Interviewer: The target is a YbjQ family protein from Microbacterium: MLVTTMNDVPGATITSVIGEVSGLTVRARNIGAQIGAGFKALGGGELKGLTLQLEQTRAEAVQRLIAVAEAQGANAVVAMRYDSNELDQNFQEVVAYGTAVVISS

The starting antibody Fv, numbered sequentially along each chain, is: VH: EVQLQQSGPELVKPGASVKISCKASGYTFTVFYMNWMKQSPEKSLEWIGEIFPGSGGTTDNQKFKAKATLTVDKSSSTAYMQLKSLTSEDSAVYYCARFPNQYWGQGTSVTVSS VL: DIVLTQSPASLAVSLGQRATISCRASESVTSSHQKFLQWYQQKPGQPPKVLIYAASIVYSGVPARFSGSGSGTDFSLNIHPVEEDDIAMYFCQQDMFGPHTFGGGTKLEIK

Structure prediction before any mutation:
Amino acid sequence: MLVTTMNDVPGATITSVIGEVSGLTVRARNIGAQIGAGFKALGGGELKGLTLQLEQTRAEAVQRLIAVAEAQGANAVVAMRYDSNELDQNFQEVVAYGTAVVISS
Amino acid sequence: EVQLQQSGPELVKPGASVKISCKASGYTFTVFYMNWMKQSPEKSLEWIGEIFPGSGGTTDNQKFKAKATLTVDKSSSTAYMQLKSLTSEDSAVYYCARFPNQYWGQGTSVTVSS
Amino acid sequence: DIVLTQSPASLAVSLGQRATISCRASESVTSSHQKFLQWYQQKPGQPPKVLIYAASIVYSGVPARFSGSGSGTDFSLNIHPVEEDDIAMYFCQQDMFGPHTFGGGTKLEIK
């Protein structure tokens, strides 16, 4: 399954458009309590434990997106985007969405 | 094509450990969670946990936290599950599956006998 | 943990008739965007094979006689017309909440 943020796939032709597909993950907003020590407290520094957890959250959303696309016979998802929303003070939603297609090359 | 090839059957004594392998092919190993399941003859499937191969991060079913350890070797695209302090209750077929479980390994039978 | 209760545990159906298997979750496994409920078929000596994703999406290559429906806590797998190749165990599974959980299974036989 190819997933891209582009509207097409160089070297391939979109032969069928299946439609919009999405995948959702919900994570706790206060994820810092689960991350180990070693923060740089000065501005601009990366919180490496938090960054890793957010990357895994995005990966889960994409895996659910791919599952829906594969179930419907797609071999690619184009125009893939993320969206994130605050559900409440304690939870955040991450959605991956795009257009499921069949490509040939 | 996506394939998950598991290691062969294990016959072991109580108190031993076993390490089951799951070799992945046909996709980018590091960007998909790998799940592990247990199926005993008289019971439904149980989820043991999952691992994200890119980070090595795991989420475990609390029931199996002391029993099972999940690891990966990114260079060989292989996921591992180690079961320790084996008892007859650990006799089952164990599966790896790529989240959200469209692709399954063939299963690894573990038999614990004295 | 979310408990999935399948019924019946065992079902015998004549060829060509309809089989309906239910799965009830102890809590809702549905969000505004997704139903977190799958159906699997398992034949002896084989791993589970996905039939239905997200309650109602029939997986590519699965025969059209399989369908899924439901939301919230109540879900169904429907097989019509039942064929001899459908003799198997059937499981529902949820992945909205950890730990992920499976139903107890339903054995389908031909009468």

Designer: All structures and binding effects here are model predictions, not experimental findings.

Interviewer: The first round changes VH proline 100 to arginine. Stronger or weaker than the starting parent?

Designer: Weaker, the model predicts. This CDR-H3 proline rests against the target's helical Ala67, and the variant cannot be placed reliably. A long, charged side chain may not fit there.

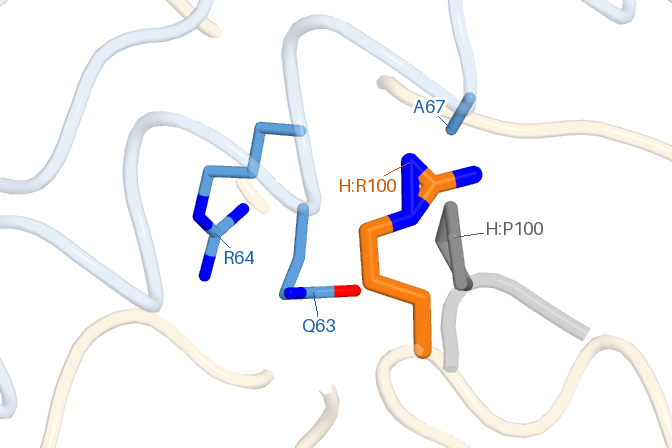
VH proline 100 to arginine beside target Gln63, Arg64 and Ala67, with the old side chain gray, the new orange and the target blue. Each close-up shows one of several predicted models, with close polar atoms joined by dashes; only those that persist from model to model count as bonds in the text.

Interviewer: Next come VH valine 31 to glutamine, phenylalanine 99 to histidine and glutamine 102 to methionine, with VL isoleucine 57 to glutamine. True or false: binding changes very little.

Designer: False; predicted binding deteriorates, and the pose becomes uncertain. Polar histidine may poorly replace Phe99 against target Glu60, Gln63 and Arg64, but no change is isolated.

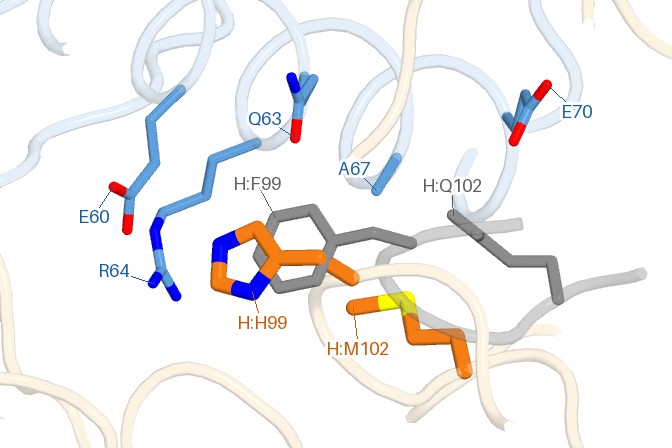
VH phenylalanine 99 to histidine and glutamine 102 to methionine, with target Glu60, Gln63, Arg64, Ala67 and Glu70.

Interviewer: VL serine 31 to tyrosine: beneficial, detrimental or neutral?

Designer: Predicted beneficial, giving a new parent. In CDR-L1, serine only grazes target Leu24. Tyrosine covers the strand residues Leu24, Val26, Leu87 and Glu93 and hydrogen-bonds to Glu93. Its ring probably suits this largely hydrophobic patch.

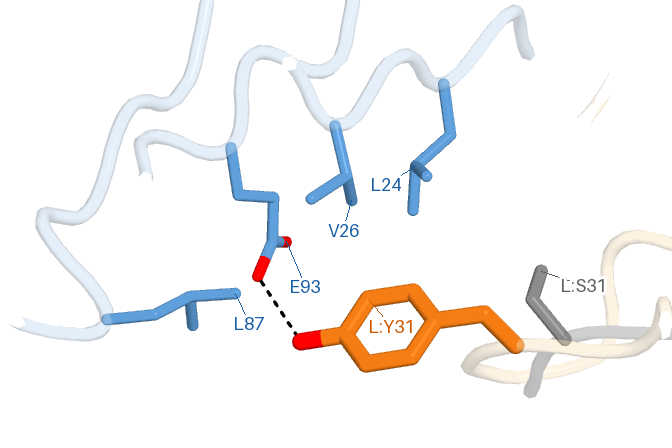
VL serine 31 to tyrosine, with target Leu24, Val26, Leu87 and Glu93.

Interviewer: What is the net effect of VH tyrosine 33 to phenylalanine, with VL serine 32 to lysine and tyrosine 59 to tryptophan?

Designer: A predicted gain, so all are kept. Phe33 gives up a hydrogen bond to target Arg27 but adds packing against Gln56. Lys32 forms a salt bridge with target Glu93, and the larger Trp59 extends from Ala71 to Ala67 and Glu70. Their individual contributions are unresolved.

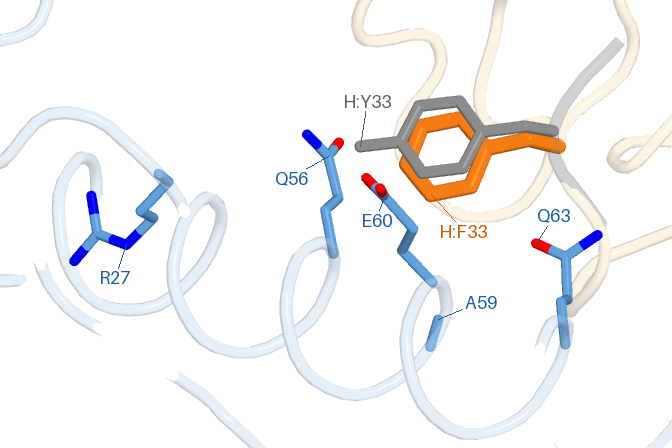
VH tyrosine 33 to phenylalanine, with target Arg27, Gln56, Ala59, Glu60 and Gln63.

Interviewer: Does VH glycine 57 to phenylalanine make a stronger or weaker binder?

Designer: Neither; predicted binding is about equal, so the parent stays. The CDR-H2 ring leans on target Gln56, which glycine hardly reaches, but covering that polar residue apparently adds little.

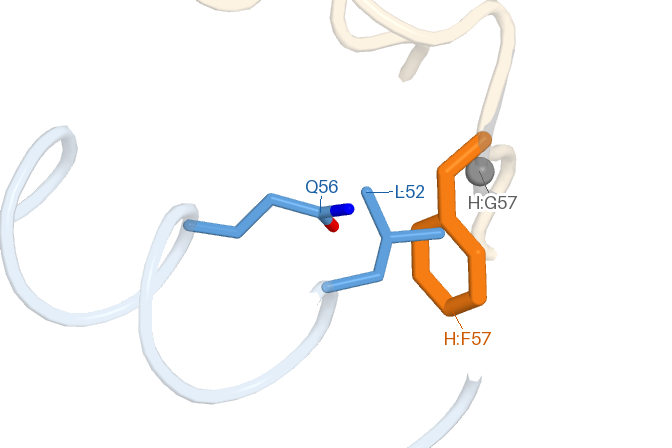
VH glycine 57 to phenylalanine, with target Leu52 and Gln56.

Interviewer: True or false: VL tyrosine 53 to aspartate with serine 60 to glutamate changes little.

Designer: False; predicted binding deteriorates sharply, with no dependable pose. In the parent, framework Tyr53 covers target Ala67 and Val68, and Ser60 bonds backbone to backbone with Ala71. Acids may suit this nonpolar stretch badly, especially near Glu70.

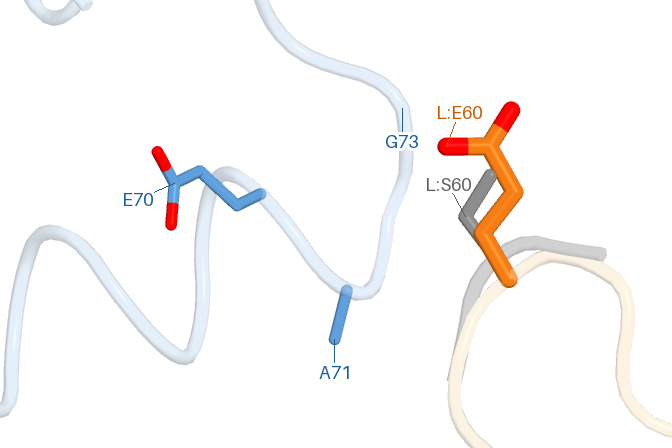
VL serine 60 to glutamate, with target Glu70, Ala71 and Gly73.

Interviewer: Which label fits VL phenylalanine 36 to tyrosine?

Designer: Beneficial in the model, and it is carried forward. The ring still lies against target Arg64, while a new hydrogen bond to the Leu24 backbone plausibly explains the gain. VL Gln34 also picks up a bond to target Ser22.

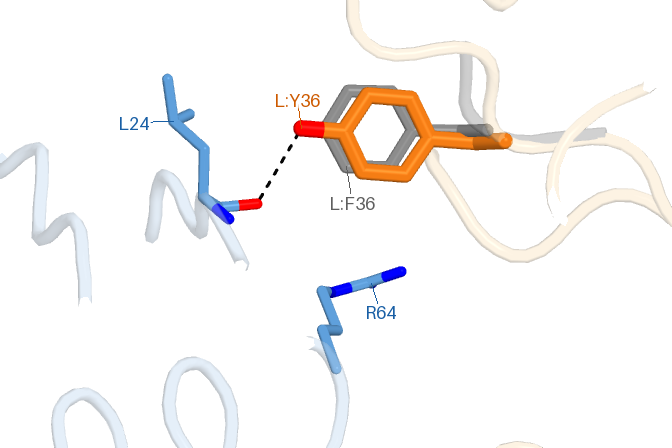
VL phenylalanine 36 to tyrosine, with target Leu24 and Arg64.

Interviewer: What is the net effect of VH valine 31 to leucine?

Designer: None is predicted, so valine stays. Both side chains merely brush target Ala59 and Gln63 from CDR-H1.

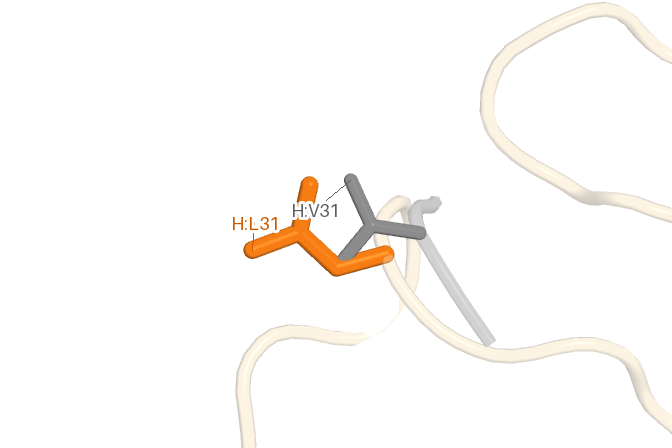
VH valine 31 to leucine, with no target residue close enough to draw.

Interviewer: VL histidine 33 to phenylalanine: stronger or weaker?

Designer: Neither, by prediction, and the parent stands. Neither ring holds a lasting target contact. VL Gln34 switches its hydrogen bond from target Ser22 to the Leu24 backbone, without evident benefit.

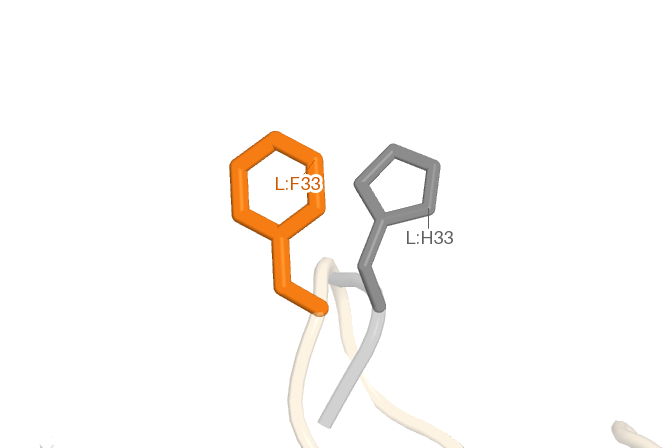
VL histidine 33 to phenylalanine, with no target residue close enough to draw.

Interviewer: True or false: VH serine 55 to threonine with glutamine 102 to threonine makes little difference.

Designer: False; predicted binding improves, and both join the parent. Thr55 keeps serine's contact with target Leu52 and hydrogen bond to Gln56, and adds packing against Gln56. Thr102 only skims Ala67, where glutamine also skims Glu70. The extra methyl at 55 may help, but it isn't tested alone.

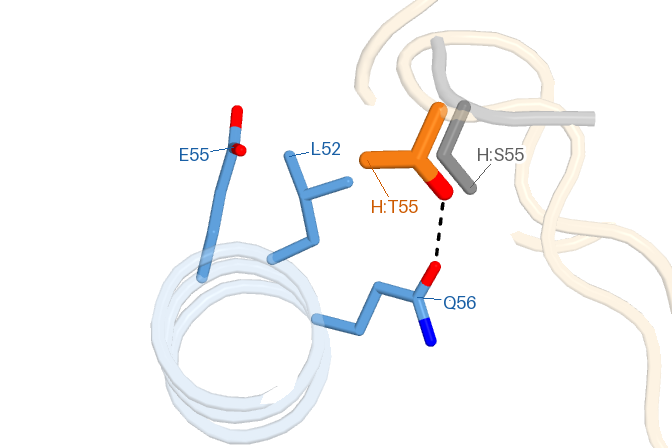
VH serine 55 to threonine, with target Leu52, Glu55 and Gln56.

Interviewer: How would you label VH glycine 57 to alanine and arginine 98 to threonine, with VL tyrosine 36 to leucine?

Designer: Strongly detrimental in the prediction, leaving no trustworthy pose. Threonine cannot reproduce Arg98's salt bridge with target Glu70, and leucine lacks Tyr36's ring and hydroxyl. Either loss could matter.

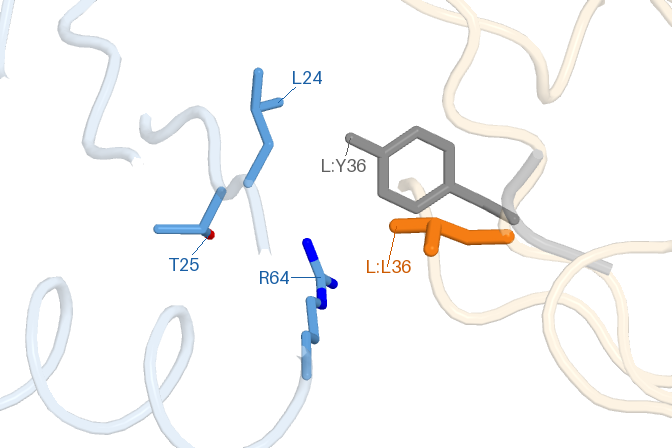
VL tyrosine 36 to leucine, with target Leu24, Thr25 and Arg64.

Interviewer: What net effect comes from VL valine 58 to leucine?

Designer: No predicted effect, so the parent is unchanged. Either CDR-L2 residue sits at the fringe, scarcely meeting target Ala71.

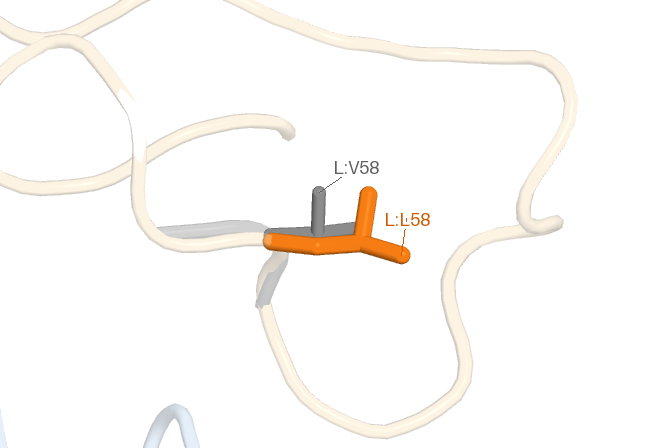
VL valine 58 to leucine, with no target residue close enough to draw.

Interviewer: Now VH valine 31 to aspartate and threonine 55 to serine, with VL tyrosine 31 to phenylalanine and tyrosine 36 to phenylalanine. Stronger or weaker?

Designer: Predicted to be about equivalent, so none is kept. The VL rings lose their hydrogen bonds to target Glu93 and Leu24, and Ser55 packs less. However, Phe31 adds packing against Leu87 and Glu93, and Asp31 makes a backbone hydrogen bond with Gln63. Gains may offset losses.

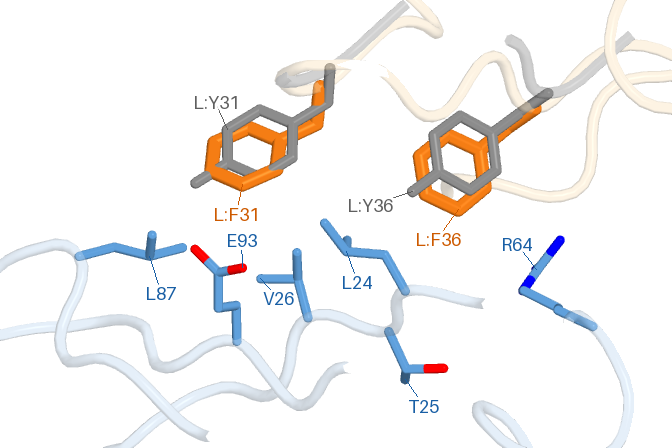
VL tyrosines 31 and 36 to phenylalanine, with target Leu24, Thr25, Val26, Arg64, Leu87 and Glu93.

Interviewer: True or false: VH proline 100 to alanine with VL tyrosine 31 to serine changes little.

Designer: False; predicted binding falls steeply. Ala100 loses hold of target Ala67. Ser31 still bonds to Glu93 but leaves Leu24 and Val26, and VL Lys32 loses its salt bridge. Earlier rounds suggest both replaced residues matter.

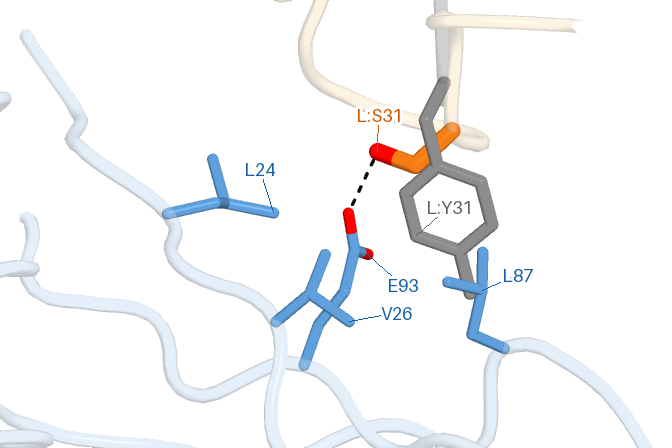
VL tyrosine 31 to serine, with target Leu24, Val26, Leu87 and Glu93.

Interviewer: Which label fits VL histidine 33 to phenylalanine, valine 58 to leucine, serine 60 to tyrosine and glycine 98 to glutamine?

Designer: Predicted beneficial, and all are kept. Tyr60 retains the backbone bond to target Ala71 and adds packing against Ala71 and Gly73. Phe33 now covers Ser22, Gly23, Leu24 and Val95, while Leu58 and Gln98 only graze Ala71 and Arg27, respectively. Phe33 and Leu58 are each neutral alone, so the gain may come from the other changes or the combination.

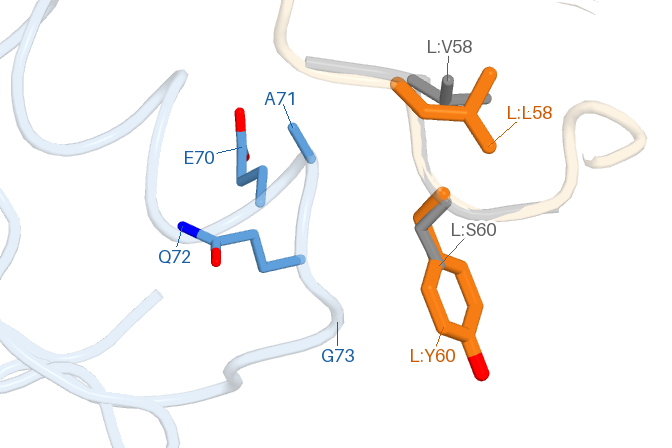
VL serine 60 to tyrosine and valine 58 to leucine, with target Glu70, Ala71, Gln72 and Gly73.

Interviewer: Which design is best overall?

Designer: That last one, predicted to bind far better than the start, with a confidently modelled interface: VH: EVQLQQSGPELVKPGASVKISCKASGYTFTVFFMNWMKQSPEKSLEWIGEIFPGTGGTTDNQKFKAKATLTVDKSSSTAYMQLKSLTSEDSAVYYCARFPNTYWGQGTSVTVSS VL: DIVLTQSPASLAVSLGQRATISCRASESVTYKFQKYLQWYQQKPGQPPKVLIYAASILWYGVPARFSGSGSGTDFSLNIHPVEEDDIAMYFCQQDMFQPHTFGGGTKLEIK

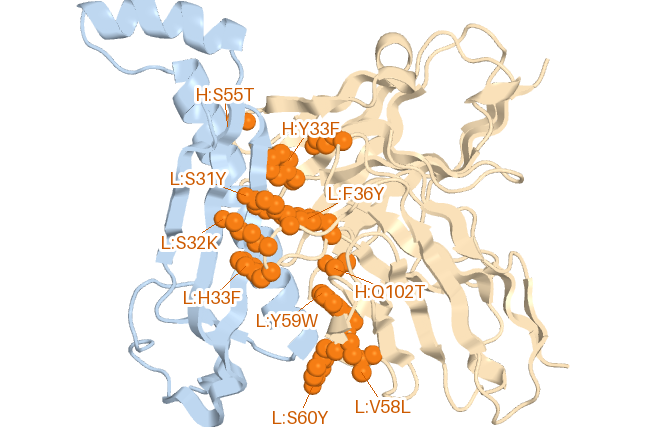
The final complex, with the target pale blue, the binder pale orange and side chains differing from the start as orange spheres.

Interviewer: What does this target want from a binder?

Designer: Along its helix, the predictions favor aromatics at VH 32, 33, 52 and 99 against the stretch from Gln56 to Ile66, a small hydroxyl residue at VH 55, and VH Pro100 against Ala67. Aromatics at VL 53, 59 and 60 cover Ala67 through Gly73.

On the strands, they favor a ring at VL 31 over Leu24 and Val26, with VL Tyr36 bonding to the Leu24 backbone. Opposite charges complete the fit: VH Arg98 with target Glu70, VL Lys32 with Glu93, and VL Asp95 with Arg64.

They argue against replacing VH Pro100 and, from combined changes only, against acids at VL 53 and 60 or losing VH Arg98 and Phe99. Extra bulk alone at VH 31, VH 57 or VL 58 offers no predicted gain.